# A nanobody interface on a DUF1488 family protein

The target was a DUF1488 family protein from *Allopusillimonas soli*, and its site was a helical face bordered by loops. Everything said here about structure and binding comes from computational prediction, not from measurement.

Target sequence: MGEFAKKTEAKFEDDCIRFSWDNADGRRDYEISGAALRQVFGARDNTGSELLEAFERGREQITRAVALSLNAPTDGVTELGTGDFGQEENSNGMAPP

Starting nanobody (VHH): QVQLVESGGGLVQPGGSLRLSCAASGISISDNVMGWYRQAPGKQRELVARSLSGFKPVYADSVKGRFTISRDNDKSTVYLQMNSLKPEDTAVYYCNIIIFSPDGLDMSDSWGQGTQVTVSS

Predicted starting complex, target first:
Amino acid sequence: MGEFAKKTEAKFEDDCIRFSWDNADGRRDYEISGAALRQVFGARDNTGSELLEAFERGREQITRAVALSLNAPTDGVTELGTGDFGQEENSNGMAPP
Amino acid sequence: QVQLVESGGGLVQPGGSLRLSCAASGISISDNVMGWYRQAPGKQRELVARSLSGFKPVYADSVKGRFTISRDNDKSTVYLQMNSLKPEDTAVYYCNIIIFSPDGLDMSDSWGQGTQVTVSS
């Protein structure tokens, strides 16, 4: 198990990676979709090994997405999808959805 | 070692505008999350806005459409443009930086001392 997966207690469940992050306001739970891991971080399929490897590759961007979400309102698990990661700005100068 | 200094606060009438600045020293802000928080008397500190280069900014619902966070990485400065100010925006505004460890596995934060914004007729 990689260092990022160990730090975040990451688990493969239901075609997603579920993980947790401790911050000053307590522990928050997150879920990153298999689609995001395939489209942004290079997972080849939704197998647990591919999703966990992609999760490790994306640690820098995933940690930053977590930081952006801190202290924002939540109703439990924060879901991260493809649109939550900075791939590039739109060619028309519009932010990604 | 890291220092954040807020400026630009003051007294303004409802409907007015202010631009807050936060100058960072001792660190580059390019790869770090910059944020603005506020605390009104008797209330908990709340998030106002967060920015990271290459990511969509995050705003509190109460300020969406009125406030804009921006940054100038060359000057190590983050800004909060506040338009259409309301009495409810009265608070001390704090700058915050979230700093990532070199291995990317941990984060920590540092805070400025705050700048007062008062919206009153």

Residues are numbered sequentially along each chain, without an antibody scheme. The site centred on the target's helical stretch from Arg59 to Leu70. In the starting design, the binder's CDR2 lay against target Arg64, Leu68 and Phe85, while CDR3 covered Thr63 and Ala67 and reached Lys7 and Trp21. Each trial made one or more replacements in the parent, meaning the best design up to that point, and was compared with it.

## CDR2 and the surface around target Leu68

Trial 1 made the replacement F55W, and predicted affinity was higher. Binder Phe55 had rested on target Leu68 and Phe85. Tryptophan kept both and added Gln61, Arg64, Ala65 and Gly86, suggesting that its larger ring system better spanned the space between the helix and the neighbouring loop. This variant became the parent.

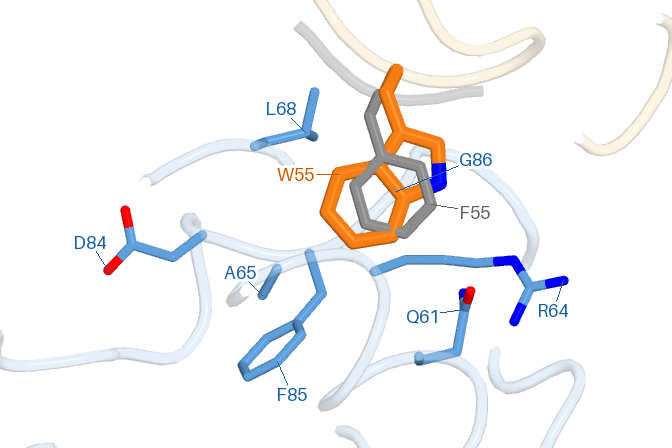
F55W near target Arg64, Leu68 and Phe85, with the old side chain in gray, the new one in orange and target residues in blue. Each close-up shows one of several predicted models, with close polar atoms joined by dashes; the text goes by what most predictions agree on, which may be fewer bonds.

In trial 2, L52I lowered predicted affinity sharply. Binder Leu52 had packed against target Arg64 and Leu68, but the variant could not be placed reliably on the target. Isoleucine is as large as leucine and similarly hydrophobic, so its branching next to the backbone may have spoiled the fit.

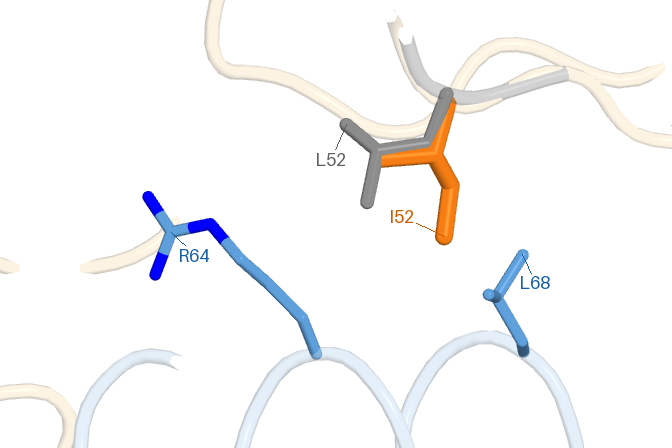
L52I overlaid on the parent's pose, with target Arg64 and Leu68.

Trial 3 tested L52E, which gave much lower predicted affinity. No dependable binding mode emerged. Although glutamate could in principle pair with target Arg64, its charge probably suited the nonpolar surface of Leu68 poorly.

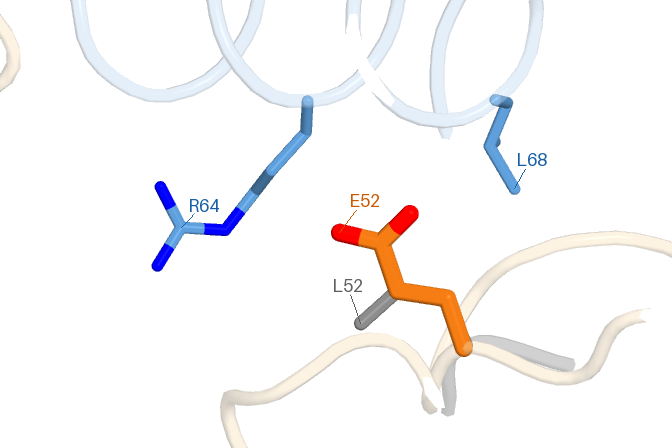
L52E overlaid on the parent's pose beside target Arg64 and Leu68.

## The binder's loops along the central helix

With M107W in trial 4, predicted affinity was essentially unchanged, and the parent was retained. Met107 in CDR3 had touched target Trp21, Thr63, Val66 and Ala67. Tryptophan preserved these contacts and reached Leu70, so this largely hydrophobic patch accommodated more bulk without evident benefit.

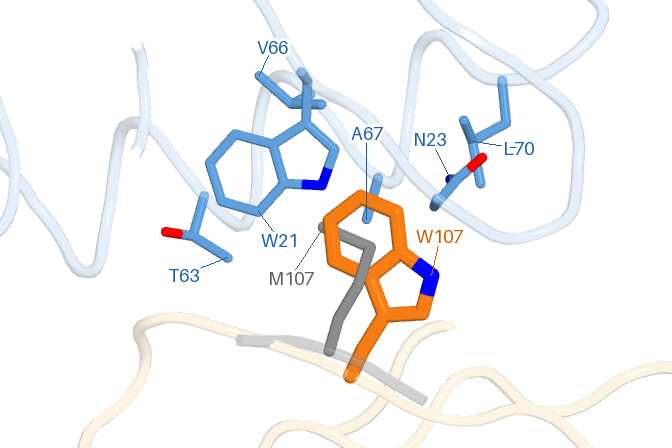
M107W among target Trp21, Thr63, Val66, Ala67 and Leu70.

Trial 5 combined V33L, R50K, L52V and G104K, and predicted affinity fell steeply. In the parent, Val33, Arg50 and Leu52 all met target Leu68. Binder Arg50 also hydrogen-bonded to target Asn71 and the backbone of Leu68 and Leu70, while the backbone of binder Gly104 bonded to target Thr63. The variant yielded no trustworthy complex, and the loss could not be assigned to any one replacement.

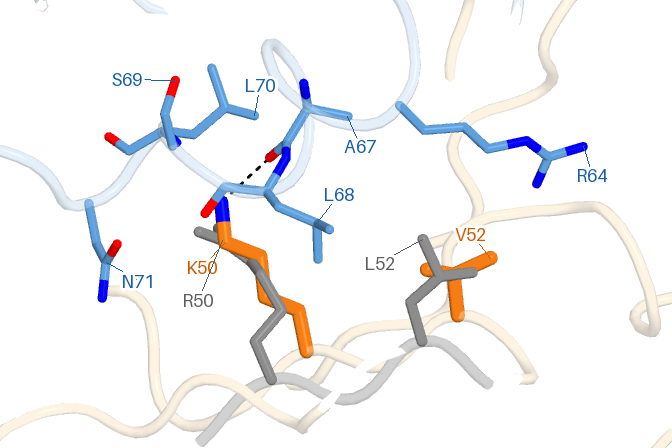
R50K and L52V with target Arg64, Leu68, Leu70 and Asn71.

V33I, G54A and W55F, made together in trial 6, left predicted affinity far lower. Binder Val33 had contacted target Leu68, Gly54 had shared a backbone hydrogen bond with target Gln87, and Trp55 had bridged helix and loop. The variant's placement was uncertain. Because the starting design had formed an interface with Phe55, one or both of the other replacements probably contributed.

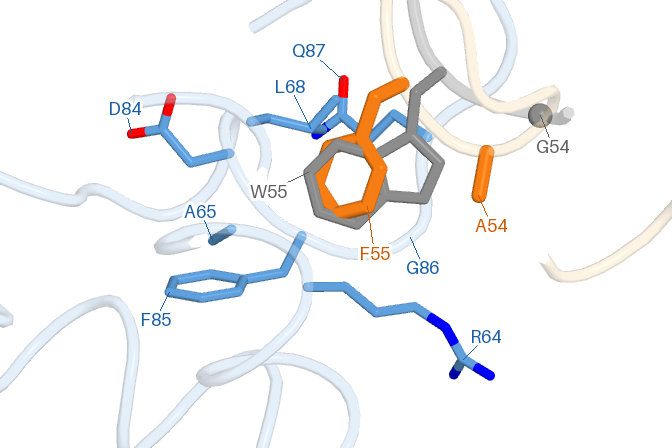
W55F and G54A with target Leu68, Phe85, Gly86 and Gln87.

Trial 7 introduced I98L, and predicted affinity was lower. Either side chain at this CDR3 position packed against target Ala67, but binder Val33 lost its contact with target Leu68. The altered branching may therefore have disturbed neighbouring packing in this parent.

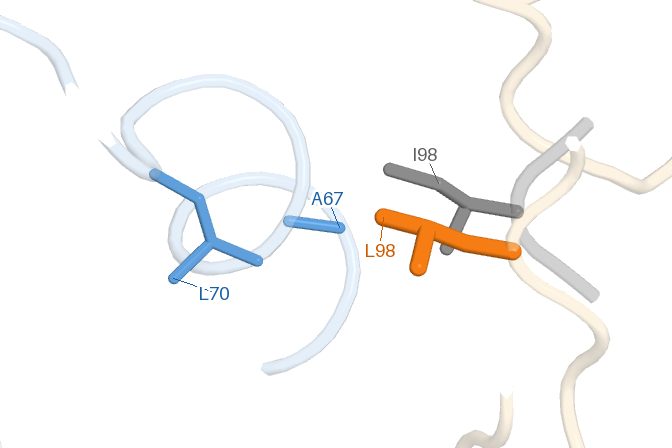
I98L beside target Ala67 and Leu70.

In trial 8, M107F raised predicted affinity and was carried forward. Phenylalanine retained methionine's contacts and added target Leu70. The binder shifted, bringing its Leu105 against target Arg59 and Glu60, while its Leu52 left Arg64 and Leu68 and its Trp55 left Gln61. Tryptophan had also reached Leu70, so the gain more plausibly reflected the fit of the smaller ring, or the shift, than that contact alone.

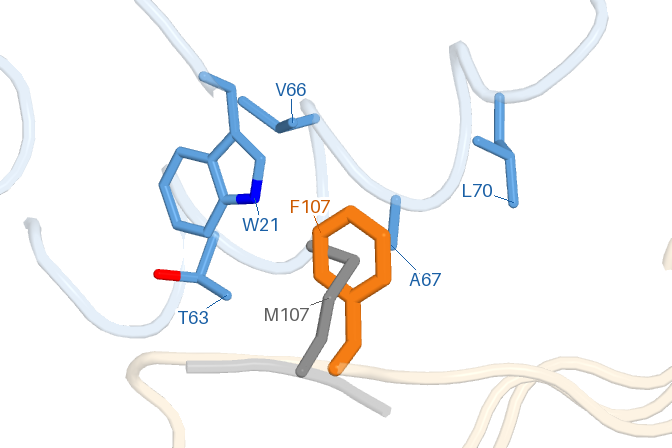
M107F with target Trp21, Thr63, Val66, Ala67 and Leu70.

Trial 9 brought together R50Q, S101T, D103Q and L105G, giving higher predicted affinity and a new parent. Binder Gln50 lay against target Leu68 as arginine had, and position 101 remained without a stable contact. Binder Asp103 had only grazed target Glu60, whereas Gln103 made a backbone hydrogen bond to Arg59. Binder Gly105 gave up leucine's packing against target Phe4, Arg59 and Glu60, but kept a backbone hydrogen bond to Lys7 and added one to Thr63.

The pose moved again, and binder Leu47, Leu52 and Trp55 gained contacts with target Asn71, Arg64 and Gln61, respectively. Glycine's flexibility, or the removal of a negative charge near target Glu60, may have helped CDR3 settle, but neither effect was isolated.

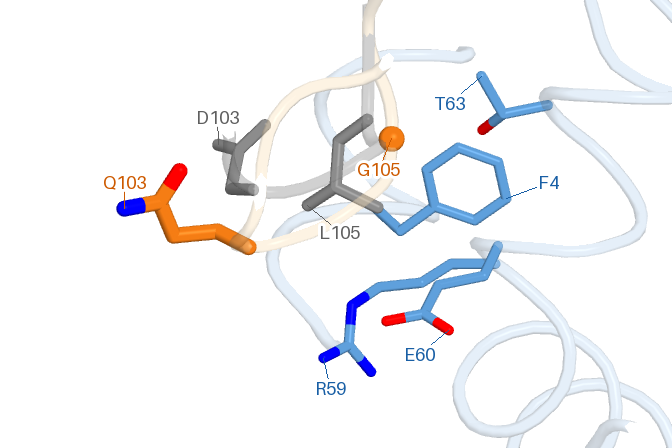
L105G and D103Q with target Phe4, Arg59, Glu60 and Thr63.

After L52H, G54S and I98M in trial 10, predicted affinity was much lower. The parent's Leu52 had contacted target Arg64, its Ile98 had contacted Ala67, and its Gly54 had brushed the loop from Gly86 to Glu88. No reliable complex was obtained. Polarity at binder position 52 and crowding at 54 were both plausible causes.

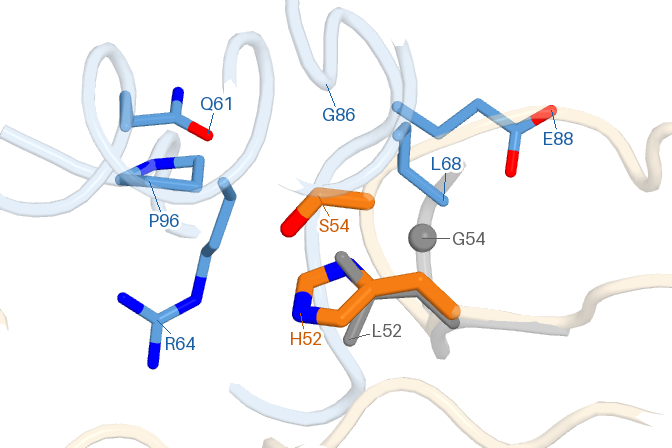
G54S and L52H overlaid on the parent's pose, with target Arg64, Leu68, Gly86 and Glu88.

## The aromatic contacts near target Trp21 and Phe85

F107L, in trial 11, caused a large drop in predicted affinity. Leucine still touched target Trp21, Thr63, Ala67 and Leu70, losing only Val66, so the contacts hardly explained the size of the effect. A flat aromatic ring may have filled this patch better than a branched side chain.

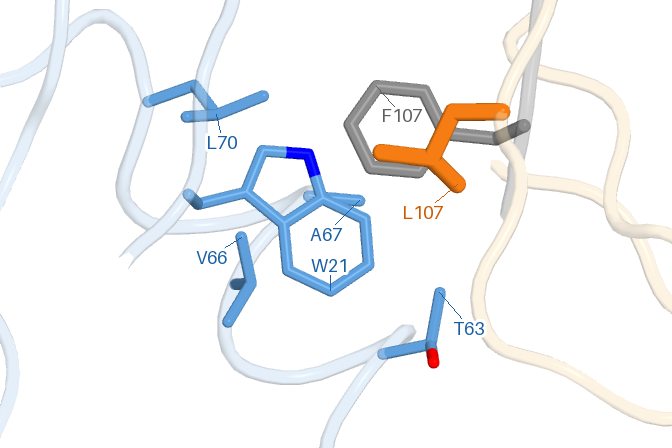
F107L among target Trp21, Thr63, Val66, Ala67 and Leu70.

Trial 12 made the replacement W55V, and predicted affinity was far lower. Binder Trp55 had contacted target Gln61, Arg64, Ala65, Leu68, Phe85 and Gly86, whereas the variant found no convincing position. Valine was presumably too small to span that surface.

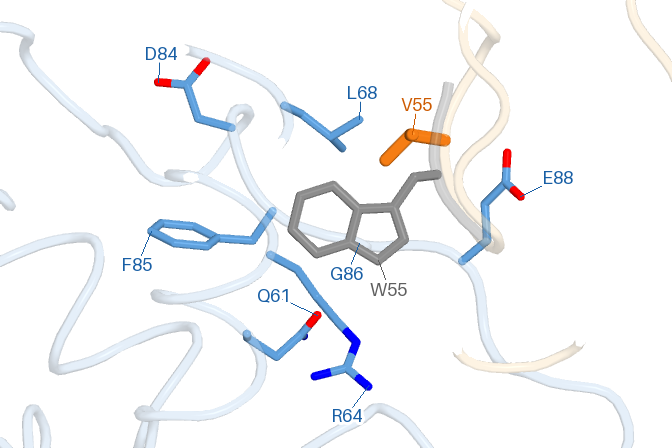
W55V overlaid on the parent's pose, with target Gln61, Arg64, Leu68 and Phe85.

In trial 13, W55F lowered predicted affinity. The pose shifted and phenylalanine retained only target Gly86, while binder Gln50 and Leu52 lost target Leu68 and Arg64, respectively. Together with trial 1, this suggested that tryptophan's size mattered beyond aromatic character alone.

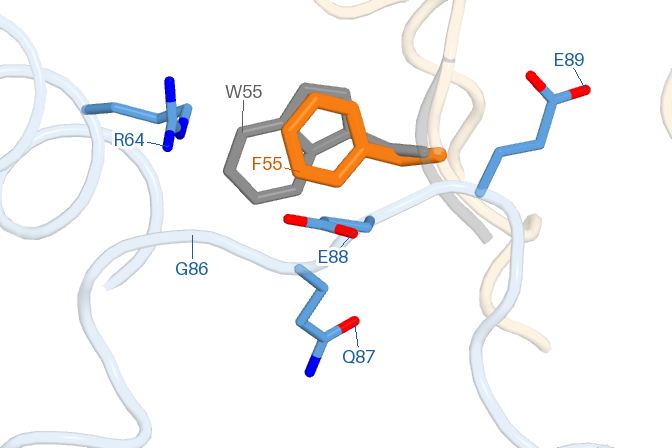
W55F with the parent overlaid on the new pose, near target Arg64, Gly86, Gln87 and Glu88.

## The periphery and the contacts around target Ala67

Trial 14 combined S30R, I98L and D109E; predicted affinity rose, and all three passed into the parent. Binder positions 30 and 109 had no persistent target contact before or after. Leu98 met target Ala67 as isoleucine had, and binder Phe107 lost target Val66. These contacts did not explain the gain. I98L alone had been unfavourable in an earlier parent, so the accompanying replacements or the changed background may have been responsible.

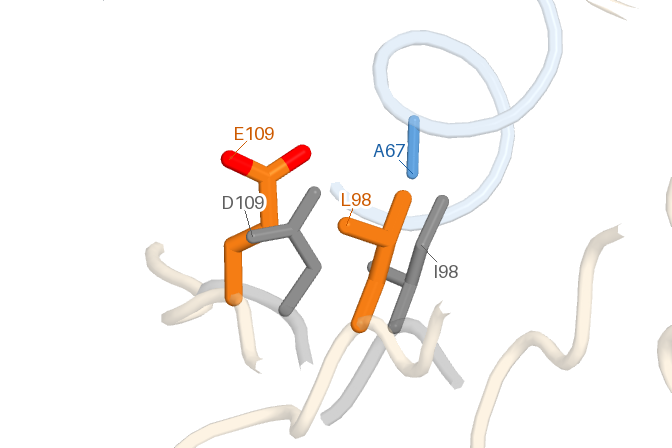
I98L and D109E with target Ala67.

With G54H, F100H, D106W and F107D in trial 15, predicted affinity fell greatly. In the parent, Gly54 had bonded to the backbone of target Gln87, Phe100 had covered target Thr63, Arg64 and Ala67, Asp106 had formed a salt bridge with target Lys7, and Phe107 had occupied the patch beside target Trp21. The variant had no well-defined binding mode. Removing the salt bridge and placing a charge on a hydrophobic surface were both likely costs, although their shares could not be separated.

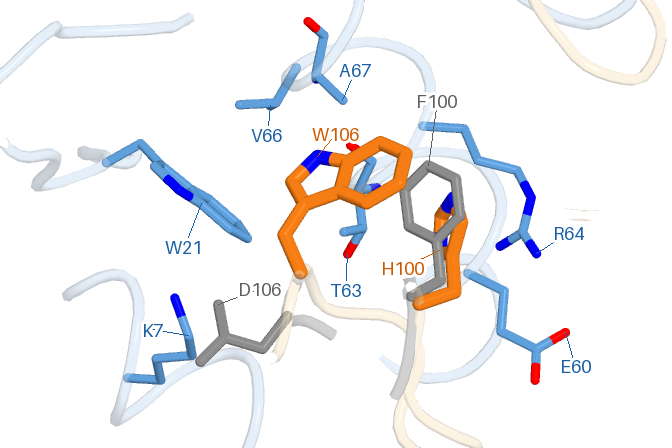
D106W and F100H overlaid on the parent's pose, with target Lys7, Thr63, Arg64 and Ala67.

## The target's Gln87 loop and the flanks of Arg64

Trial 16 tested G54S alone, and predicted affinity was much lower. The parent's Gly54 had made a backbone-to-backbone hydrogen bond with target Gln87, but the serine variant could not be positioned with confidence. This part of CDR2 may have required a backbone conformation accessible mainly to glycine, or lacked room for a side chain. Either reading agreed with the combined trials that placed alanine, serine or histidine here.

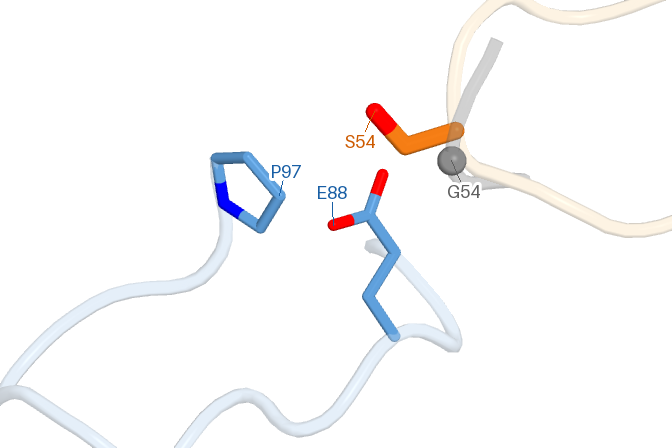
G54S overlaid on the parent's pose, with target Glu88 and Pro97.

In trial 17, F100Y reduced predicted affinity severely. Binder Phe100 had lain across target Thr63, Arg64 and Ala67, whereas tyrosine touched Glu60 and Thr63. Binder Gln103 also lost its backbone hydrogen bond to target Arg59, and Asp106 its packing against target Lys7. The added hydroxyl probably could not be accommodated where phenylalanine had sat, displacing the ring and unsettling CDR3.

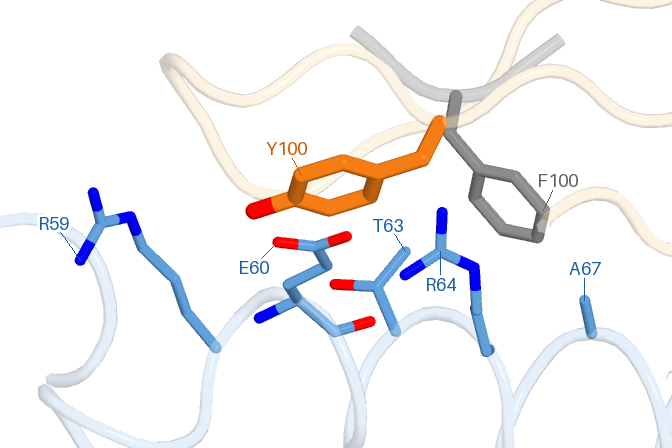
F100Y with target Arg59, Glu60, Thr63, Arg64 and Ala67.

Trial 18 introduced L52M, which gave far lower predicted affinity. Methionine kept target Leu68 but lost Arg64. Binder Gln50 and Val58 also parted from target Leu68, and binder Trp55 from target Ala65. As with isoleucine, hydrophobicity seemed insufficient without leucine's particular shape.

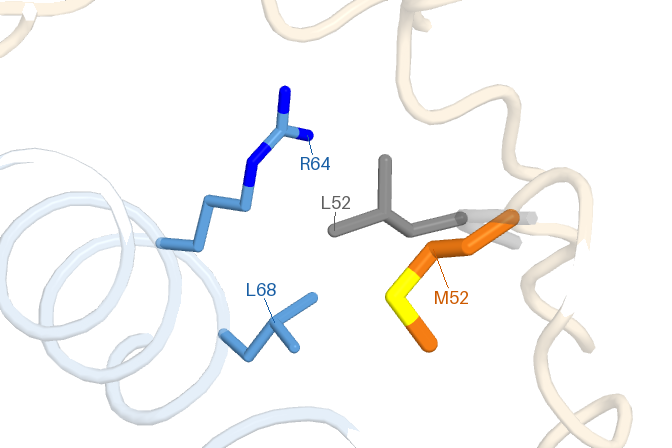
L52M beside target Arg64 and Leu68.

## The interface as a whole

The best design was the one produced in trial 14. It carried S30R, R50Q, F55W, I98L, S101T, D103Q, L105G, M107F and D109E. Its interface was modelled with confidence, and its predicted affinity was far higher than that of the starting nanobody.

Final sequence: QVQLVESGGGLVQPGGSLRLSCAASGISIRDNVMGWYRQAPGKQRELVAQSLSGWKPVYADSVKGRFTISRDNDKSTVYLQMNSLKPEDTAVYYCNILIFTPQGGDFSESWGQGTQVTVSS

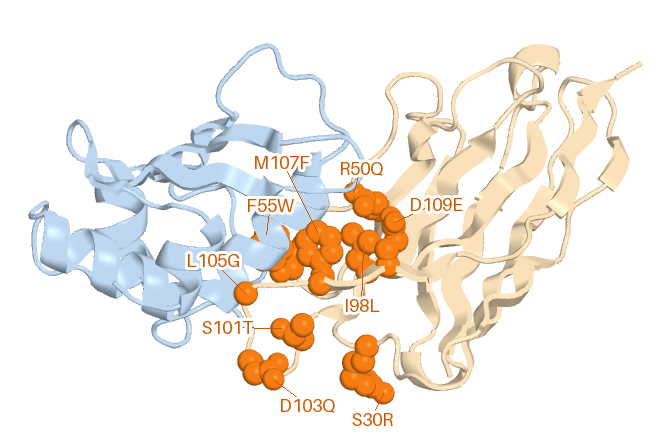
The whole final complex, with the target in pale blue, the binder in pale orange and side chains that differ from the start as orange spheres.

The predictions favoured a binder that covered the target helix with closely fitted hydrophobic side chains. In CDR2, this meant tryptophan at 55 between the helix and the target's Phe85 loop, leucine at 52 against target Arg64 and Leu68, and glycine at 54 beside the backbone of target Gln87. In CDR3, it meant phenylalanine at 100 over target Thr63, Arg64 and Ala67, and another at 107 against target Trp21 and Leu70.

Polar contacts bordered this core. Binder Asp106 paired with target Lys7, framework Tyr37 hydrogen-bonded to target Asn71, and binder Gln103 and Gly105 made backbone hydrogen bonds to target Arg59 and Thr63, although none of these was tested singly. The predictions argued against a smaller residue at binder position 55, a side chain at 54, a ring hydroxyl at 100 and leucine at 107, and against even conservative replacements of Leu52.